# Fitting a nanobody to the strands of a YcfA family protein

A surface that mixes charge with grease poses a double problem: a binder must cover the hydrophobic side chains without leaving the charged ones stripped of water and partners. The YcfA family protein from Treponema presented such a site, with arginines set among valine, leucine and phenylalanine on its exposed strands. All structures and outcomes below were computed, so they are plausible predictions that no experiment has checked.

Target sequence: MDKKEEKEEVKRIFTGYKRMTPKITRELRRLGIFVVRQRNHVVLSVSDGETRHLVPISSTGGDKRGGLNMARKIISYL

Starting nanobody: EVQLVESGGGVVQPGGSLRLSCAASGFTFSNYDMYWYRQAAGIERELIASIDDDGDTEYVDSVKGRFTISRDNSENTMYLQMNSLRAEDTGLYYCASVDVAKIYSGEGRLYWGQGTLVTVSS

Structure prediction before any mutation:
Amino acid sequence: MDKKEEKEEVKRIFTGYKRMTPKITRELRRLGIFVVRQRNHVVLSVSDGETRHLVPISSTGGDKRGGLNMARKIISYL
Amino acid sequence: EVQLVESGGGVVQPGGSLRLSCAASGFTFSNYDMYWYRQAAGIERELIASIDDDGDTEYVDSVKGRFTISRDNSENTMYLQMNSLRAEDTGLYYCASVDVAKIYSGEGRLYWGQGTLVTVSS
């Protein structure tokens, strides 16, 4: 899967995001993105190919735009 | 400065047990979240267990009920107790850590140990 396809998958996964679910966790894991903490915030482990960044995201989605903003944040590390 | 040194890997039969250790130095251990990742041949390394600075733990489904992560802040050491080992558990096991304060300031990155090899074979 190339980088463009990976970024589009992240956008698809977070479209309509309401909360972190086991399904979303498995889909992210398939992309090498790991949920490492789910207390006050969800924290993701995201690789840029050289290091792993810990990226906090909201535990809840608001509207559809909220999910896309989270996706764009994640994508900025890819 | 930050140093993480894994130990306890080895060769074990299916159904056996191993206990991994991660000795930490160069930072205030109690302020850090700690993780175990593993890397099977041909696969990117993957998170398998976490323990936060308060001691709360998380596991991936494939190890739940078989592996136990723990930490001893007085010894600056994290552990992974691995029971009921399977061939699929074979790989390099890495200790990783992050300063909790840096996660939320946007500066969080993982520091890594060198890895310790676990081989489960009959």
């Amino acid at each position: 899967m190339d980088k463009k396809e990976e970024k589009e998958e992240v956008k698809r996964i977070f479209t309509g995001y309401k909360r972190m679910t086991p399904k979303i966790t498995r889909e992210l894991r398939r992309l090498g993105i790991f949920v490492v903490r789910q207390r006050n915030h969800v924290v993701l482990s995201v690789s840029d190919g050289e290091t792993r960044h810990l990226v906090p995201i909201s535990s809840t989605g608001g509207d559809k735009r909220g999910g896309l903003n989270m996706a764009r944040k994640i994508i900025s590390y890819l | 400065e930050v140093q993480l040194v894994e130990s306890g890997g080895g060769v074990v039969q299916p159904g056996g047990s191993l206990r991994l250790s991660c000795a930490a130095s160069g930072f205030t251990f109690s302020n850090y979240d700690m993780y175990w990742y593993r890397q099977a041949a041909g696969i990117e390394r993957e998170l398998i267990a976490s323990i936060d600075d308060d001691g709360d733990t998380e596991y991936v489904d494939s190890v739940k009920g078989r592996f136990t992560i723990s930490r001893d802040n007085s010894e600056n050491t994290m552990y992974l107790q691995m029971n009921s080992l399977r061939a699929e558990d074979t790989g390099l096991y890495y200790c990783a850590s992050v300063d909790v304060a840096k996660i939320y300031s946007g500066e969080g990155r993982l520091y890594w140990g060198q890895g310790t090899l676990v081989t489960v074979s009959s």

Numbering is sequential along each chain, without an antibody scheme, and residues are the binder's unless assigned to the target.

At the start, aspartates in the first two binding loops, CDR1 and CDR2, paired with target R37 and R39. Framework residues covered target F34 and V36, while CDR3 lay across target V43 and L54. Each trial was made from, and compared with, the best design so far, called the template.

## The edge of CDR2 and the length of CDR3

In trial 1, E58N gave a far better predicted binder and became the template. Neither side chain held a steady target contact from this CDR2 position, so the contacts did not explain the gain. Removing a negative charge from an aspartate-rich loop may have eased repulsion within the binder.

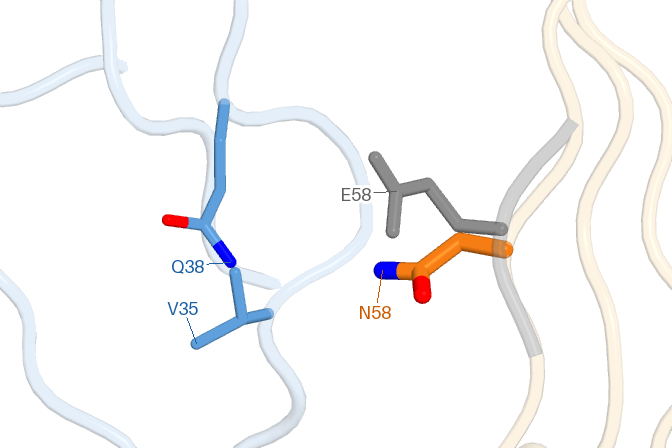
E58N near target V35 and Q38, with the old side chain gray, the new one orange and target residues blue. In every panel, a dashed line is a polar contact in that particular model; the description keeps to bonds found in a majority of the models.

Trial 2, R109V in CDR3, lowered predicted affinity. The arginine had only grazed target T51, R52, H53 and L54, whereas valine settled against T51. That closer contact apparently did not make up for losing a long, charged side chain, and R109 stayed.

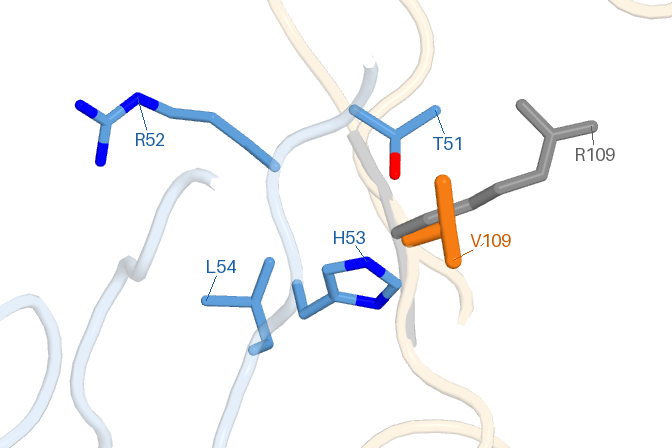
R109V beside target T51 through L54.

Trial 3, Y104F in CDR3, left predicted binding about the same, and the template kept tyrosine. Both rings rested on target H41, V43 and P56, suggesting that the hydroxyl added little. Elsewhere, E46 stopped packing against target R29.

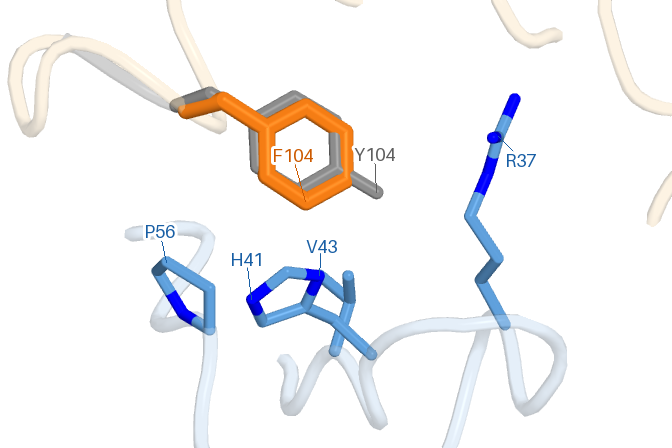
Y104F among target R37, H41, V43 and P56.

In trial 4, V98D was predicted to destabilize the complex severely. This CDR3 valine had leaned on target L54, and the variant could not be placed reliably. A carboxylate facing leucine would probably give up water without gaining a polar partner.

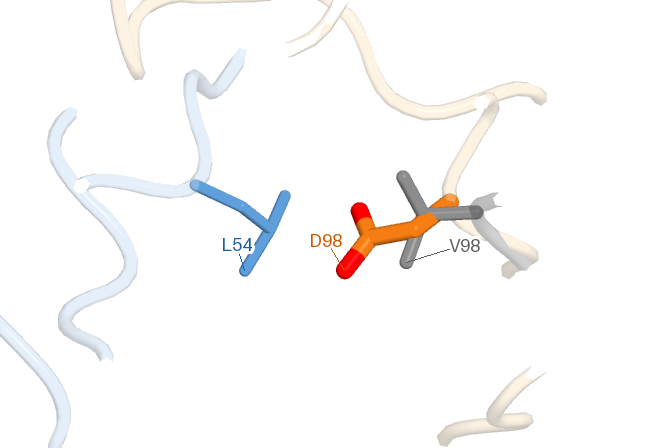
V98D laid onto the earlier design's pose, beside target L54.

Trial 5, D56L in CDR2, made no appreciable difference to predicted affinity and was not kept. A salt bridge with target R39 gave way to a glancing touch from leucine. That bridge seemed dispensable, as can happen where water competes for both charges.

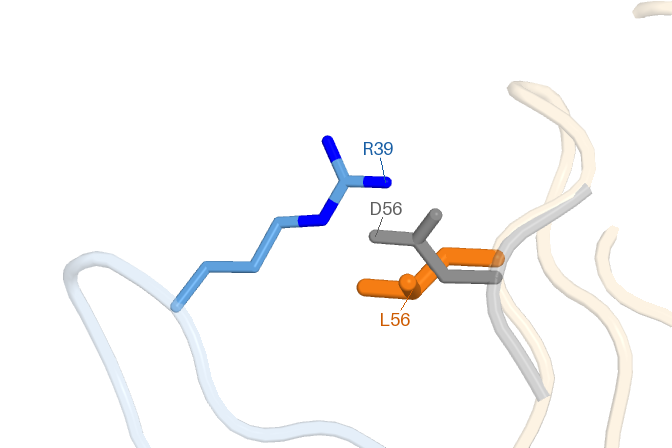
D56L next to target R39.

## CDR3 around target L54

In trial 6, V98A was predicted to boost binding, and it joined N58 in the template. Alanine still sat against target L54, as valine had. Taken with the aspartate result, this suggested a tight, nonpolar spot where a single methyl group fitted more comfortably than a branched side chain.

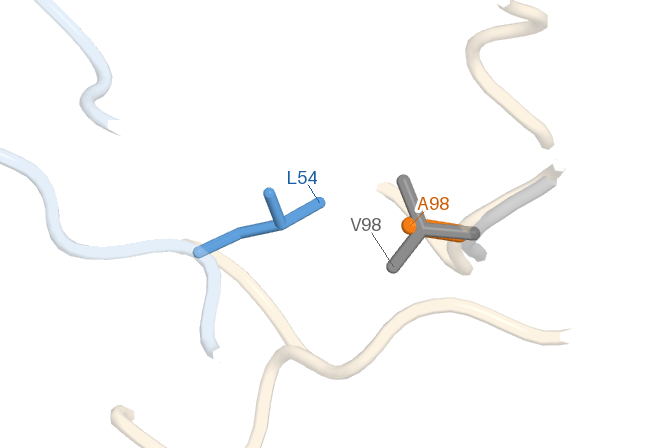
V98A next to target L54.

Trial 7, I103M, produced a poorer predicted binder. Isoleucine had spanned target V43 and L54, while methionine kept V43 but exchanged L54 for target R37, against which V100 now also packed. In CDR2, D52 shifted its salt bridge from target R37 to R39, and S50 lost its hydrogen bond to the backbone of target V36. The compact, branched isoleucine seemed better shaped for this hydrophobic patch.

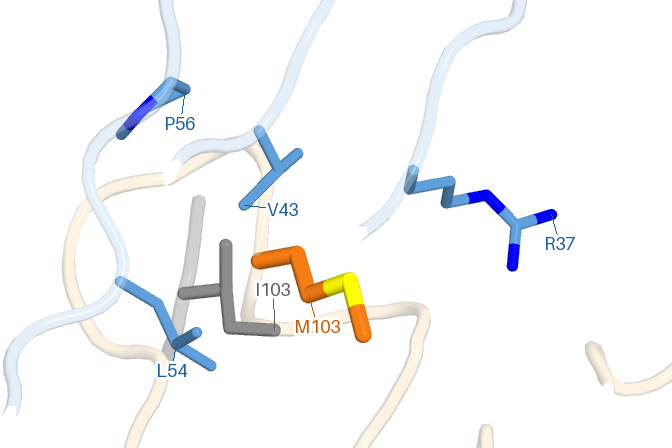
I103M among target R37, V43, L54 and P56.

With G106T in trial 8, predicted affinity fell steeply. Glycine had merely brushed target Y77, yet the variant had no dependable binding arrangement. The loop may have needed backbone angles that glycine adopts easily and threonine resists.

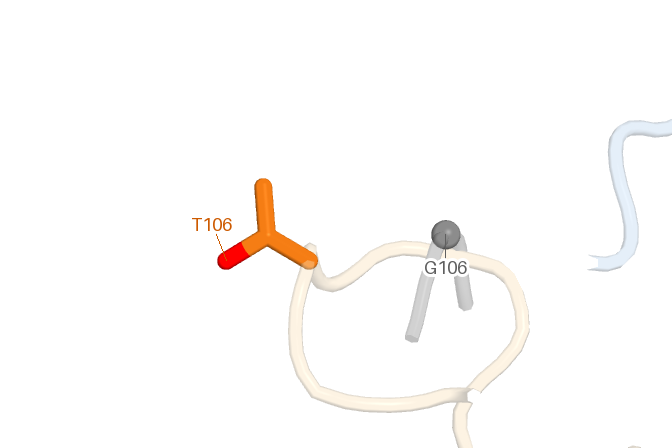
G106T laid onto the earlier design's pose, with no target residue close enough to draw.

Trial 9, R109K, left predicted affinity essentially unchanged, so arginine remained. Both side chains lay against target T51 in this comparison. Lysine preserved the positive charge and flexible stem that valine had lacked, which may explain why it was tolerated.

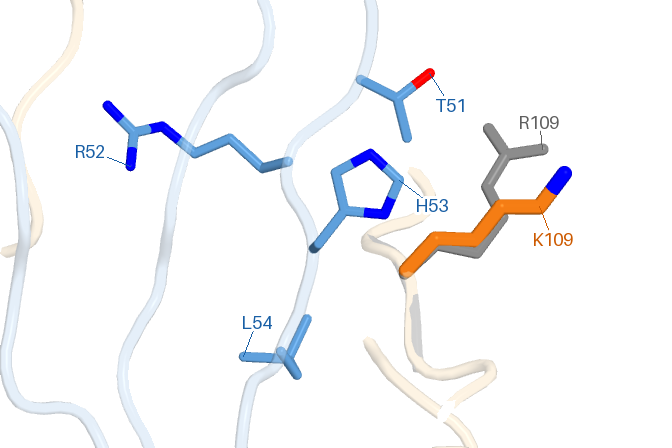
R109K beside target T51 through L54.

In trial 10, R109Y was expected to reduce affinity greatly. Tyrosine also met target T51, so the local contact offered no explanation. Farther away, D52 traded target R37 for R39 as its salt-bridge partner, and D54 came to rest on target R39. A rigid, neutral ring may have altered how the whole binder sat.

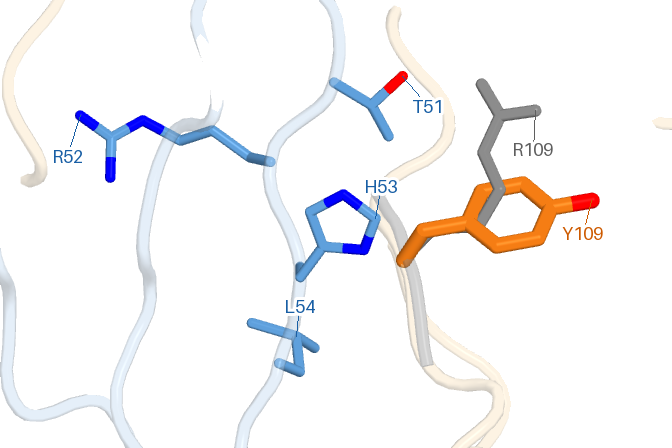
R109Y beside target T51 through L54.

## CDR3 against target H41 and P56

Trial 11, Y104P, gave a much poorer predicted binder. Tyrosine had covered target H41, V43 and P56, and with proline no trustworthy complex emerged. The swap both removed the aromatic ring and constrained the backbone, and either could have been responsible.

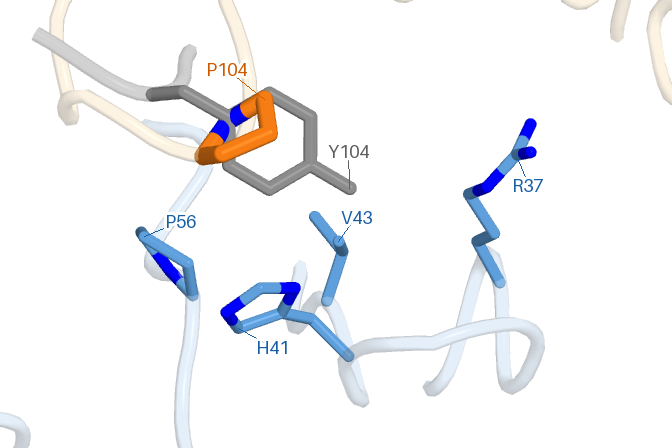
Y104P with target R37, H41, V43 and P56.

In trial 12, Y104G was predicted to diminish binding sharply. Glycine offered no side chain to those three target residues, and the binder's placement again became uncertain. Since a flexible replacement fared as badly as a rigid one, the missing ring was the likely common cause.

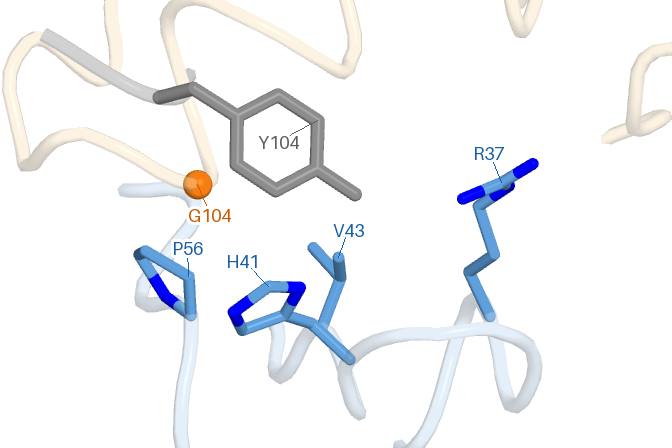
Y104G with target R37, H41, V43 and P56.

Trial 13 repeated Y104F, and predicted affinity rose, bringing F104 into the template. Phenylalanine retained target H41, V43 and P56 and added packing against target R37, perhaps because the ring could settle differently without its hydroxyl. The same swap had been neutral in trial 3, when position 98 still held valine, so its value appeared to depend on the rest of the loop.

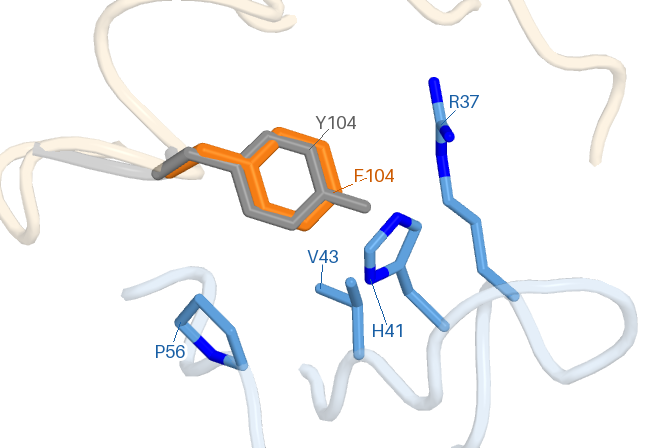
Y104F among target R37, H41, V43 and P56.

## CDR2 against target R37

In trial 14, D53W was predicted to destabilize the complex greatly. Aspartate had formed a salt bridge with target R37, which tryptophan hardly reached. D52 and D54 gained bridges to target R39, but these evidently did not compensate.

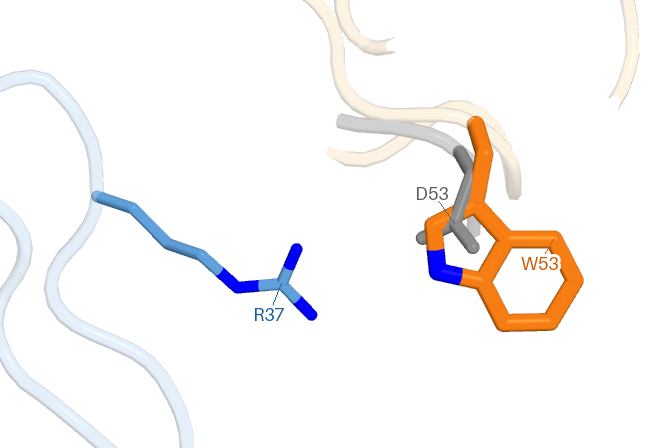
D53W next to target R37.

Trial 15, D53Y, lowered predicted affinity, though less drastically. Tyrosine likewise replaced the bridge to target R37 with a faint contact, while D54 gained a bridge to target R39 and V60 left target R29. Aromatic rings can stack on arginine, but both results suggested that this position was better served by a small, negative side chain. D53 stayed.

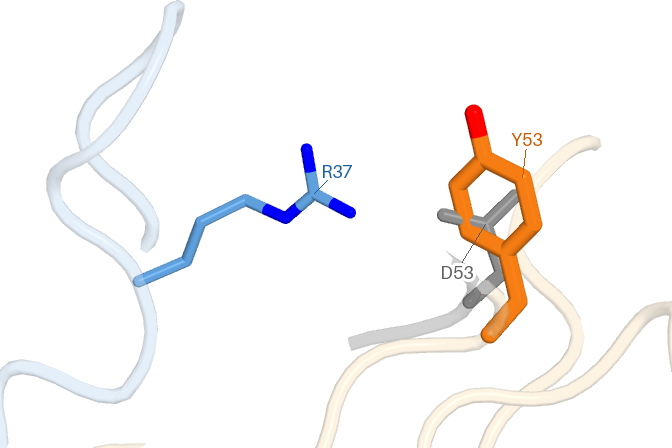
D53Y next to target R37.

## CDR3 side chains and backbone along the target strands

Trial 16, F104L, made a far poorer predicted binder. Of the ring's partners, target R37, H41, V43 and P56, leucine kept only H41. The losses spread: Y37 left target R52, A98 left target L54, and G108 lost its backbone hydrogen bond to that same leucine. Hydrophobicity alone seemed insufficient, and the broad ring probably helped seat the entire loop.

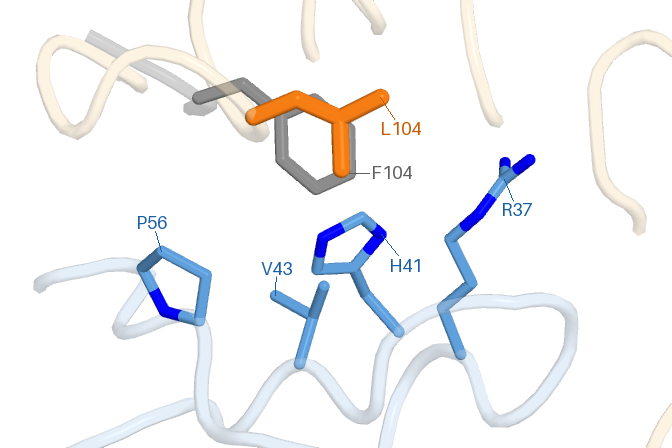
F104L among target R37, H41, V43 and P56.

With V100D in trial 17, predicted affinity dropped by a wide margin. Valine had made only light contact with target R37, and despite that nearby positive charge, the aspartate variant found no convincing fit. Burying an acid near target V43 and L54 may have cost more than any attraction repaid.

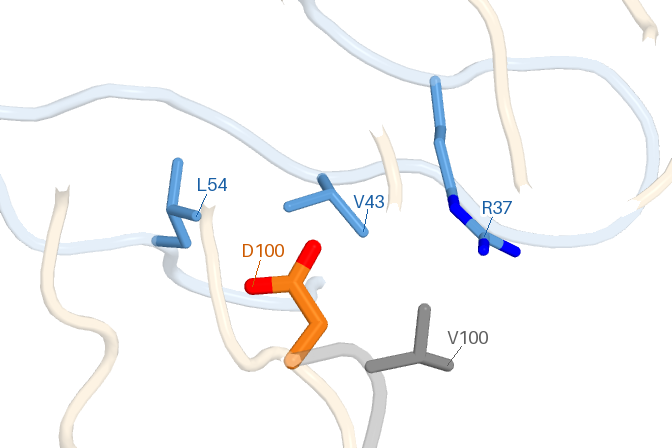
V100D laid onto the earlier design's pose, with target R37, V43 and L54.

In trial 18, G108Q was expected to reduce affinity severely. Glycine had shared a backbone hydrogen bond with target L54, whereas the variant's position could not be established. Such pairing draws two chains close, and glutamine probably crowded the junction or changed the loop's shape.

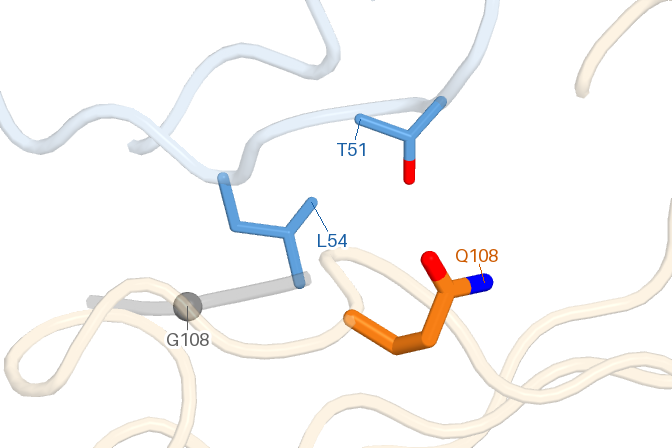
G108Q laid onto the earlier design's pose, with target T51 and L54.

Trial 19, R109W, was predicted to diminish binding greatly. Arginine had skimmed target T51 through L54, and tryptophan yielded no reliable complex. With lysine tolerated, valine poorer and both aromatics much poorer, the position appeared to prefer a flexible, positive side chain despite its modest contacts.

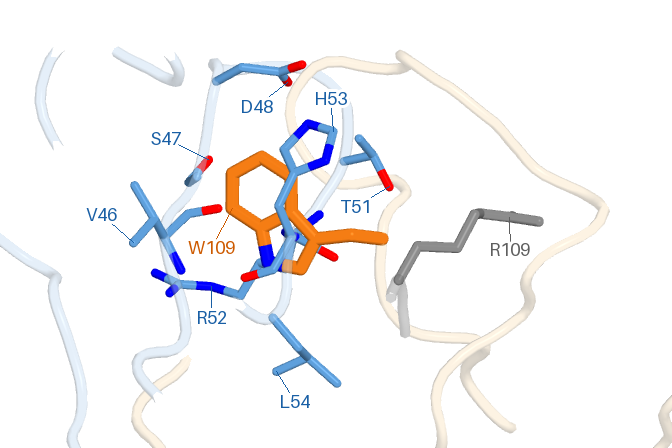
R109W laid onto the earlier design's pose, with target V46 through D48 and T51 through L54.

## The whole interface

The best design was the template from trial 13, carrying E58N, V98A and Y104F. It was a far better predicted binder than the start, and its interface was modelled with confidence.

Final nanobody: EVQLVESGGGVVQPGGSLRLSCAASGFTFSNYDMYWYRQAAGIERELIASIDDDGDTNYVDSVKGRFTISRDNSENTMYLQMNSLRAEDTGLYYCASADVAKIFSGEGRLYWGQGTLVTVSS

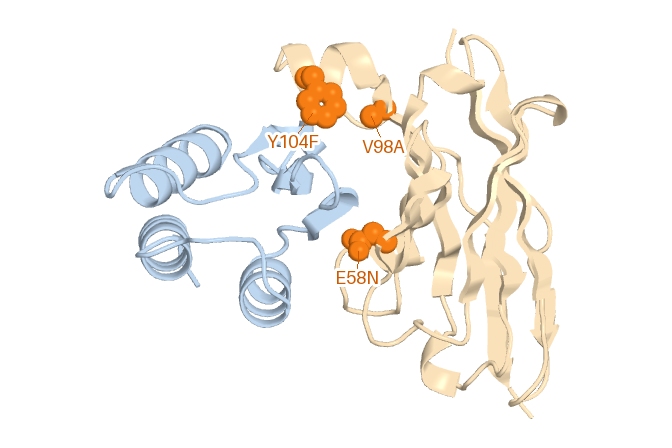
The final complex, with the target pale blue, the binder pale orange and side chains that differ from the start as orange spheres.

The predictions favored a closely fitted, nonpolar CDR3: a small alanine at 98 against target L54, a branched isoleucine at 103 across target V43 and L54, and an aromatic ring at 104, preferably phenylalanine alongside A98. G108 and L110 paired with the backbone of target L54 and R52. Around this core, the preferred residues were valine at 100, glycine at 106, arginine or lysine at 109, and asparagine over glutamate at 58.

For the target's charges, the predictions favored aspartate at 53, which joined D33 and D52 around target R37, while the bridge from D56 to target R39 mattered less. Y35, Y37, E46, L47, S50, V60 and W112 completed the modelled interface but were never varied. The swaps to avoid, by these predictions, were acids at 98 or 100, aromatics at 53 or 109, valine at 109, methionine at 103, loss of the aromatic ring at 104, and larger residues in place of the glycines at 106 and 108.